# Mutating a nanobody against a VOC family protein

The target is a VOC family protein from a Chloroflexota bacterium.

Target sequence: MVLQLAKAGMDVAIVVTDAERMVGFYRDTLGLTFQRSRQTGPGGTMHLLECGDSLLKLLDPPEPPPHRHARGGTRAQTGLRYLTIHVHNIDELVARCEAAGCHFPVPLRDSTGEGRYCQIEDPEGNVVQLQQLD

Starting nanobody, numbered sequentially along the chain: QVQLQESGGGSVQAGGSLRLSCVASGSTSNISTMDWYRQAPGKQRELVAGIFRSGFAWYGDFVKGRFTISRDNAKNTVYLQMDSLKPEDTAVYYCAAKATYSPDYSRLYWGHGTQVTVSS

Computed backbone of the complex, before any changes:
Amino acid sequence: MVLQLAKAGMDVAIVVTDAERMVGFYRDTLGLTFQRSRQTGPGGTMHLLECGDSLLKLLDPPEPPPHRHARGGTRAQTGLRYLTIHVHNIDELVARCEAAGCHFPVPLRDSTGEGRYCQIEDPEGNVVQLQQLD
Amino acid sequence: QVQLQESGGGSVQAGGSLRLSCVASGSTSNISTMDWYRQAPGKQRELVAGIFRSGFAWYGDFVKGRFTISRDNAKNTVYLQMDSLKPEDTAVYYCAAKATYSPDYSRLYWGHGTQVTVSS
């Protein structure tokens, strides 16, 4: 059996505690297109940002969950640790992230045969890998 | 630690306008998001609009351009301008505020609500 995709993307949700900073980072610093916000329940809001055919969903729950993820990427804990966004303008994005004061767990470097990449942290410590093959 | 007080509700004929206000008091410096919700009898509380400190705003699907949220950060006040009101907009309207005190701690606060009644 082969997976038959209805769209060429995967949606990802991140639970946030500071929705304004998180929306600002993905919309304004990385340039994802804000789609809309919707209610998840009384006091709970999900902000949807487009990344091509994928949605990044920033879930702002009415009550904060009791535990926060460990920072430090792949060395900190098991589970989902980073997202990769494939881009054509990595130099511009790196400059924008540097101007915004973002932490780079991995500075921009060449990956032999894989193009150039870096890793940045969003305001709540989630890791985003930016990668450019061309 | 945060108290919210709504005002501006009342009765109006269909097609009319109302402006709701909500004043936050107490420990207001940590408020990032302010929202309006509404609840009609027998229905669940539903999002009307929300707004960040920056002024960036979003609306529930049913609003369809009829309402406008705004805020005055200096007065710790959020407003809801409601135009082209319909009988279906009859509900208690609640103000809500999300305060973030640290990366690990935030709280959601609710006002007591203000009644909006729209007559046909």

All structures and binding effects here are computed estimates, not measurements.

## A to V at position 99, R to G at position 107

Neither CDR3 residue holds a steady target contact in the starting design, our first template. Would this variant bind more weakly or more strongly?

Prediction: Much more weakly, most likely. No reliable pose emerges, and direct contacts do not explain why.

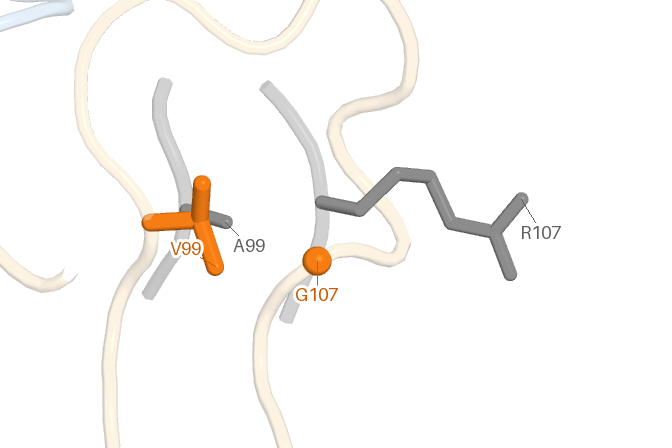
A to V at position 99 and R to G at 107, with old side chains gray and new ones orange; target residues, otherwise blue, are too distant to appear. Dashes in these pictures mark polar contacts in a single prediction; the description keeps to bonds found in a majority of the models.

## S to E at position 54, F to Y at position 56, W to S at position 58

In CDR2, S54 hydrogen-bonds to target E20, F56 rests against target R27 and F34, and W58 against target S37 and H47. Is binding up, down or flat?

Prediction: Sharply down, with no dependable pose. Charge repulsion near target E20 or the loss of a large ring could be responsible.

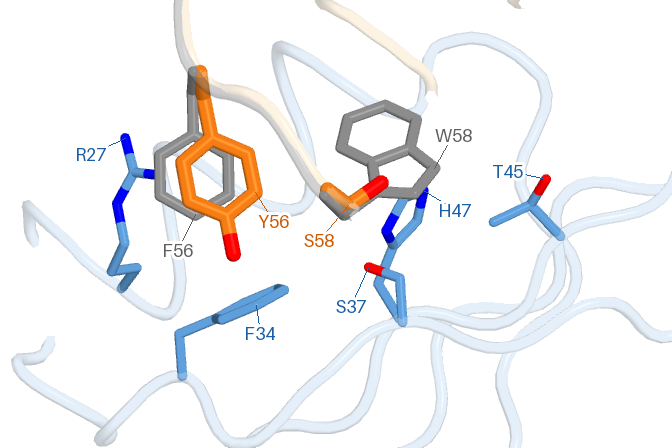
W to S at position 58 and F to Y at 56, overlaid on the template pose near target R27, F34, S37 and H47.

## F to R at position 52, P to T at position 103

Binder F52 lies against the target helix at A19, E20 and V23, while binder P103's backbone hydrogen-bonds to target T17. Any binding penalty?

Prediction: Yes, a large one. The pose becomes uncertain, perhaps because a charged side chain suits the partly nonpolar helix face poorly, though neither mutation is isolated.

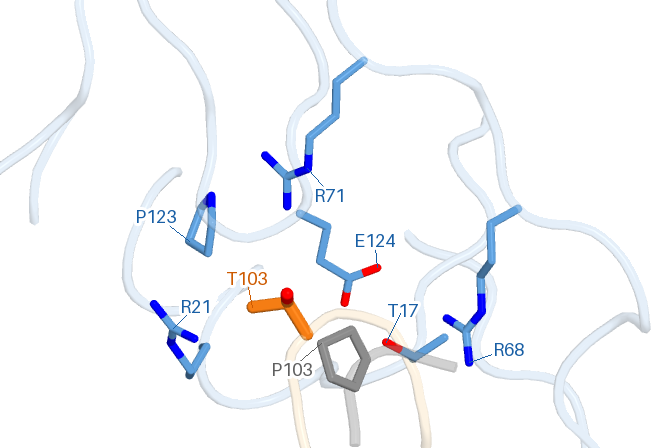
P to T at position 103, with target residues including T17 and R68.

## L to H at position 108

L108 in CDR3 touches target loop residues G43 and P62. True or false: histidine here costs binding.

Prediction: True, much is lost, and no convincing complex forms. This glycine and proline surface probably prefers nonpolar leucine to a polar ring.

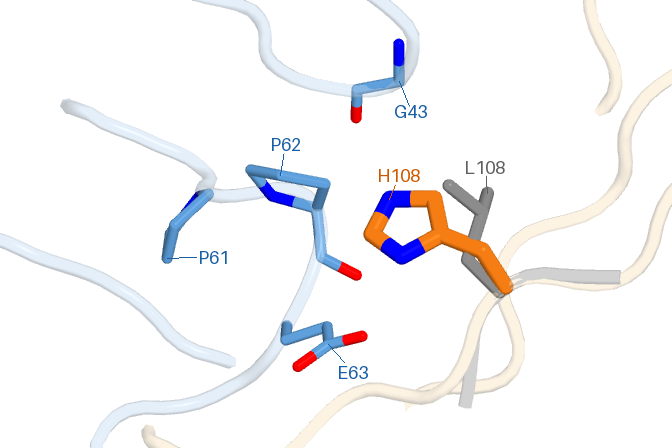
L to H at position 108, overlaid on the template pose near target G43 and P62.

## Y to A at position 105

Y105 in CDR3 has no lasting target contact. Would the alanine variant bind more weakly than the template, or more strongly?

Prediction: More strongly, most likely, and it becomes the template. A105 also lacks steady contact, but binder K98 now packs against target D60, and binder P103 against target R68. Removing the ring may let the loop settle closer.

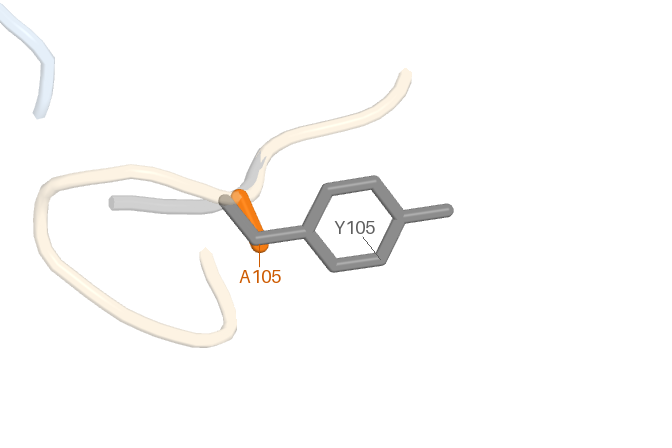
Y to A at position 105, with no target residue near enough to draw.

## A to V at position 99, S to R at position 106

Binder A99 has no regular partner, and binder S106 only grazes target P64. Does binding go up, down or stay flat?

Prediction: About flat, so the template stays. V99 remains unengaged. R106 touches target T17 and P64, forms a salt bridge with D60 and hydrogen-bonds to P61's backbone. Binder K98 gains hydrogen bonds too, but binder P103, D104 and L108 lose contacts, possibly cancelling the gains.

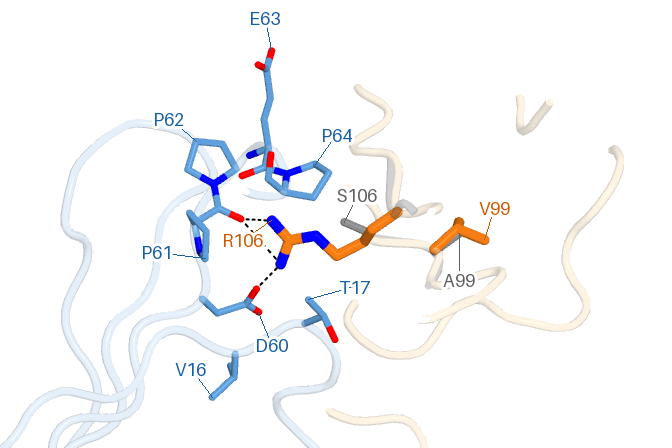
S to R at position 106 and A to V at 99, near target T17, D60, P61 and P64.

## K to Y at position 98

K98 in CDR3 forms a salt bridge with target D60 and hydrogen-bonds to the backbone of target P61. Any binding penalty from tyrosine?

Prediction: Yes, a heavy one, leaving no trustworthy pose. Neutral tyrosine cannot replace the charge pairing, which is probably an anchor.

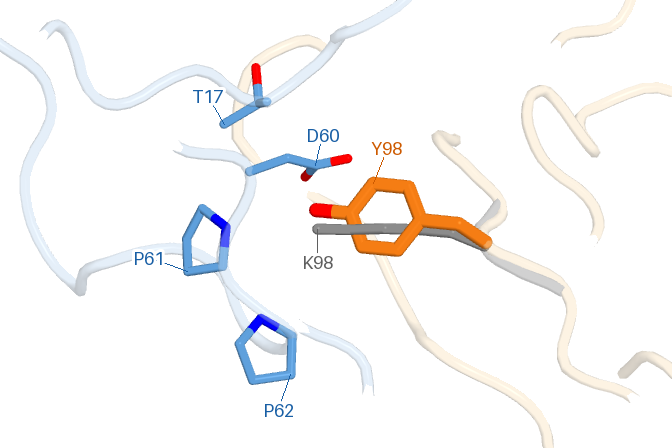
K to Y at position 98, overlaid on the template pose near target D60 and P61.

## T to L at position 100, S to R at position 106

Binder T100 hydrogen-bonds to target T17's backbone, and binder S106 brushes target P64. True or false: this pair costs binding.

Prediction: True, a great deal, and the pose is unresolved. Leucine lacks threonine's hydroxyl, but the loss may reflect this particular combination more than either residue.

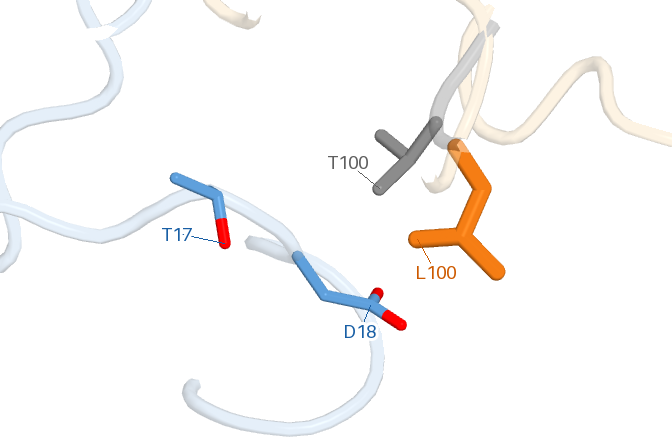
T to L at position 100, overlaid on the template pose near target T17 and D18.

## F to K at position 52

Binder F52 covers target A19, E20 and V23. Would lysine make binding weaker or stronger?

Prediction: Far weaker, most likely, with no reliable pose despite the nearby acid. As the arginine variant also suggests, nonpolar packing seems to matter more here than opposite charge.

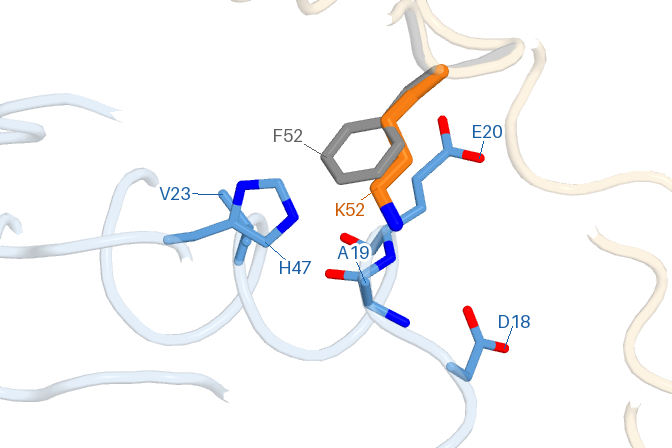
F to K at position 52, overlaid on the template pose near target A19, E20 and V23.

## I to K at position 31, S to G at position 54, S to R at position 106

I31 in CDR1 lacks steady contact, binder S54 hydrogen-bonds to target E20, and binder S106 skims target P64. Up, down or flat for binding?

Prediction: Far down. The nanobody cannot be placed with confidence, and the contacts single out no cause.

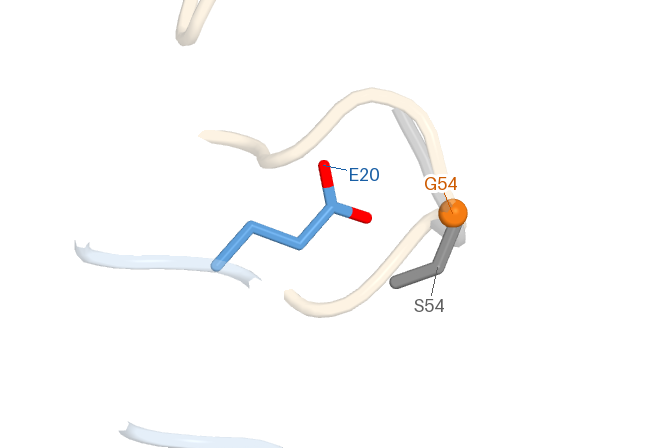
S to G at position 54, overlaid on the template pose near target E20.

## F to I at position 56, Y to A at position 59, L to R at position 108

Binder F56 meets target R27 and F34, binder Y59 just reaches target S37, and binder L108 meets target G43 and P62. Any binding penalty?

Prediction: Yes, a severe one, with no settled pose. Arginine at 108 may be too polar, like histidine, although losing either ring could also matter.

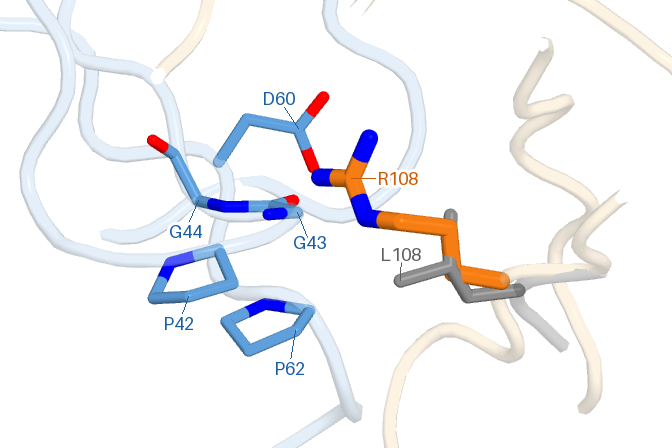
L to R at position 108, overlaid on the template pose near target G43, D60 and P62.

## S to E at position 32, D to P at position 104, L to I at position 108

Binder S32 grazes target E20, binder D104 leans on target R68, and binder L108 on target G43 and P62. True or false: these mutations cost binding.

Prediction: True, binding falls steeply and no clear pose remains. Repulsion from target E20, a stiffened CDR3 or altered branching at 108 are all plausible causes.

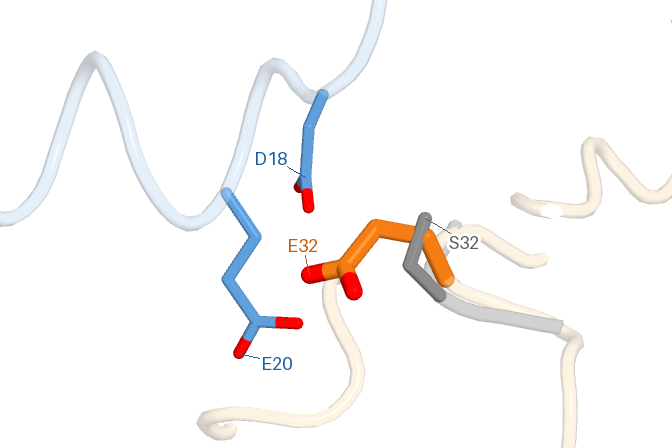
S to E at position 32, overlaid on the template pose near target D18 and E20.

## S to G at position 54, S to R at position 106

Binder S54 hydrogen-bonds to target E20 through both backbone and side chain, while binder S106 scarcely reaches target P64. Would this variant bind more weakly or more strongly?

Prediction: More strongly, most likely, making it the new template. G54 keeps the backbone bond, and R106 has no steady contact. Binder K98 trades its bond to target P61 for the backbones of G43 and D60, while binder P103 and D104 lose contacts. These shifts do not clearly explain the gain.

The earlier variant with this pair differs only by I to K at position 31, which implicates that lysine in its large predicted loss.

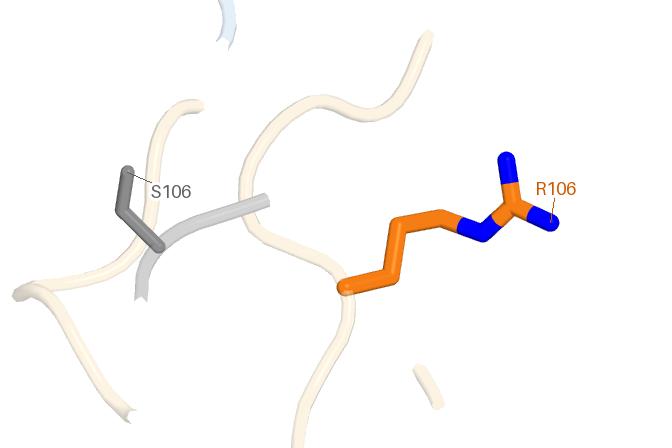
S to R at position 106, with the old binder overlaid on the new pose and no target residue within drawing range.

## I to K at position 31, D to T at position 104

Neither binder residue contacts the target consistently in this template. Is binding up, down or flat?

Prediction: Down substantially, without a credible pose. Lysine at 31 is again the suspect, perhaps because isoleucine supports the nanobody's own loops.

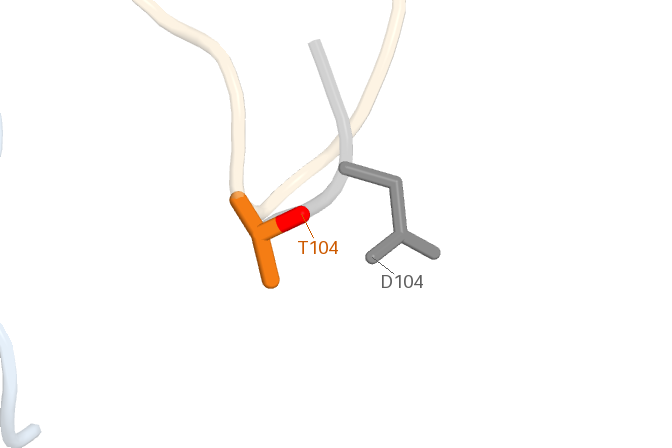
D to T at position 104, with no target residue close enough to show.

## R to Y at position 53, Y to F at position 101

Binder R53 lightly touches target E20, and binder Y101 has no steady partner. Any binding penalty?

Prediction: Yes, a large one, and the pose turns unreliable. Such sparse contacts do not account for it.

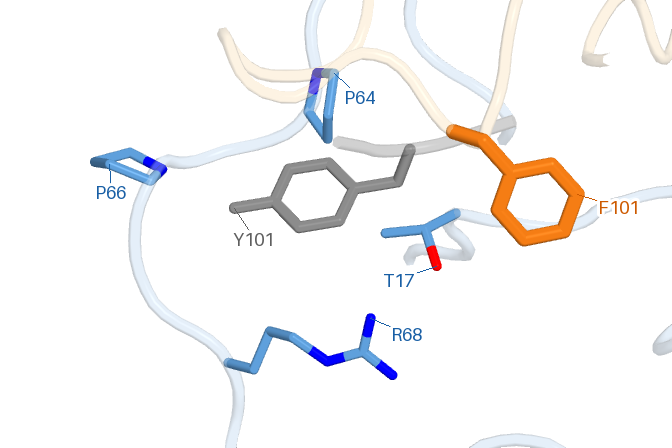
Y to F at position 101, overlaid on the template pose near target T17, P64, P66 and R68.

## R to K at position 53, W to Y at position 58

Binder R53 brushes target E20, and binder W58 sits against target strand residues S37 and H47. True or false: this pair costs binding.

Prediction: False; binding is roughly retained, and the template stays. K53's backbone hydrogen-bonds to target E20, and Y58 covers target S37, T45 and H47. Binder F52 also reaches target H47, and binder K98 regains target P61. Keeping a positive charge and an aromatic ring probably preserves the fit.

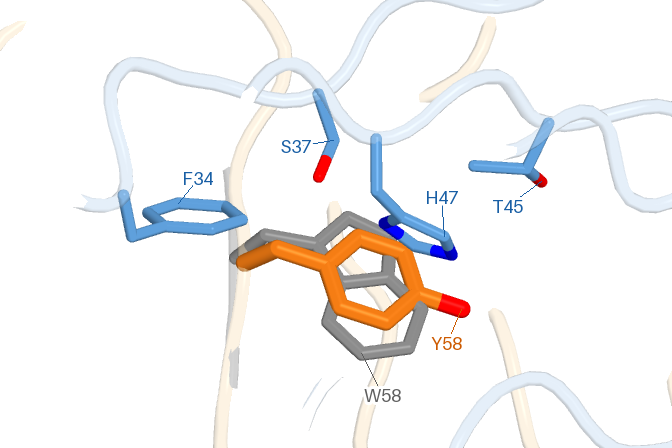
W to Y at position 58, near target F34, S37, T45 and H47.

## T to L at position 100, Y to L at position 101, D to T at position 104

None of these CDR3 residues steadily engages the target in this template. Would the variant bind more weakly or more strongly?

Prediction: More strongly, most likely, and the mutations are kept. L100 packs against target T17 and D18, T104 meets target R68, and L101 stays unengaged. Binder R106 gains hydrogen bonds to the target backbone at T17 and P62, and binder F52 reaches target H47. Binder R45 loses its bond to target Q39, and binder L108 leaves target G43.

The loop may fit better as a whole. L100 with R106 fares poorly in an earlier variant, so their value apparently depends on the surrounding sequence.

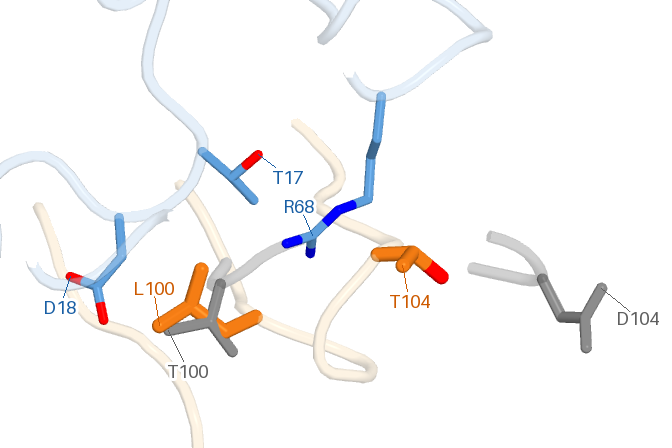
T to L at position 100 and D to T at 104, near target T17, D18 and R68.

## What the target wants from a binder

The best design carries G54, L100, L101, T104, A105 and R106, and is predicted to bind far better than the start, with a confidently modelled interface.

Final sequence: QVQLQESGGGSVQAGGSLRLSCVASGSTSNISTMDWYRQAPGKQRELVAGIFRGGFAWYGDFVKGRFTISRDNAKNTVYLQMDSLKPEDTAVYYCAAKALLSPTARRLYWGHGTQVTVSS

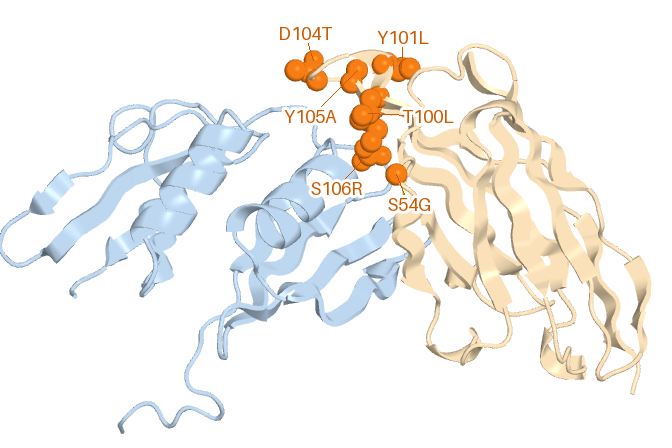
The final complex, with the target pale blue, the binder pale orange and mutated side chains as orange spheres.

The predictions favor aromatic side chains in CDR2: F52 on the target helix, F56 against target R27 and F34, and W or Y at 58 over target S37 and H47. The binder backbone at 53 and 54 holds target E20.

In CDR3, they favor lysine at 98 for target D60 and leucine at 108 for target P62. In the final combination, R106 also pairs with target D60, L100 and T104 add packing, and a small residue suits 105. Framework residues Y37, R45, L47 and W110 contact the target around Q39, P42 and G43, though no variant tests them.

The predictions argue against positive charge at 52, polar residues at 108, losing the charge at 98, lysine at 31 and, less certainly, acids near target E20. They also show that residues without steady target contacts can shift modelled binding in either direction.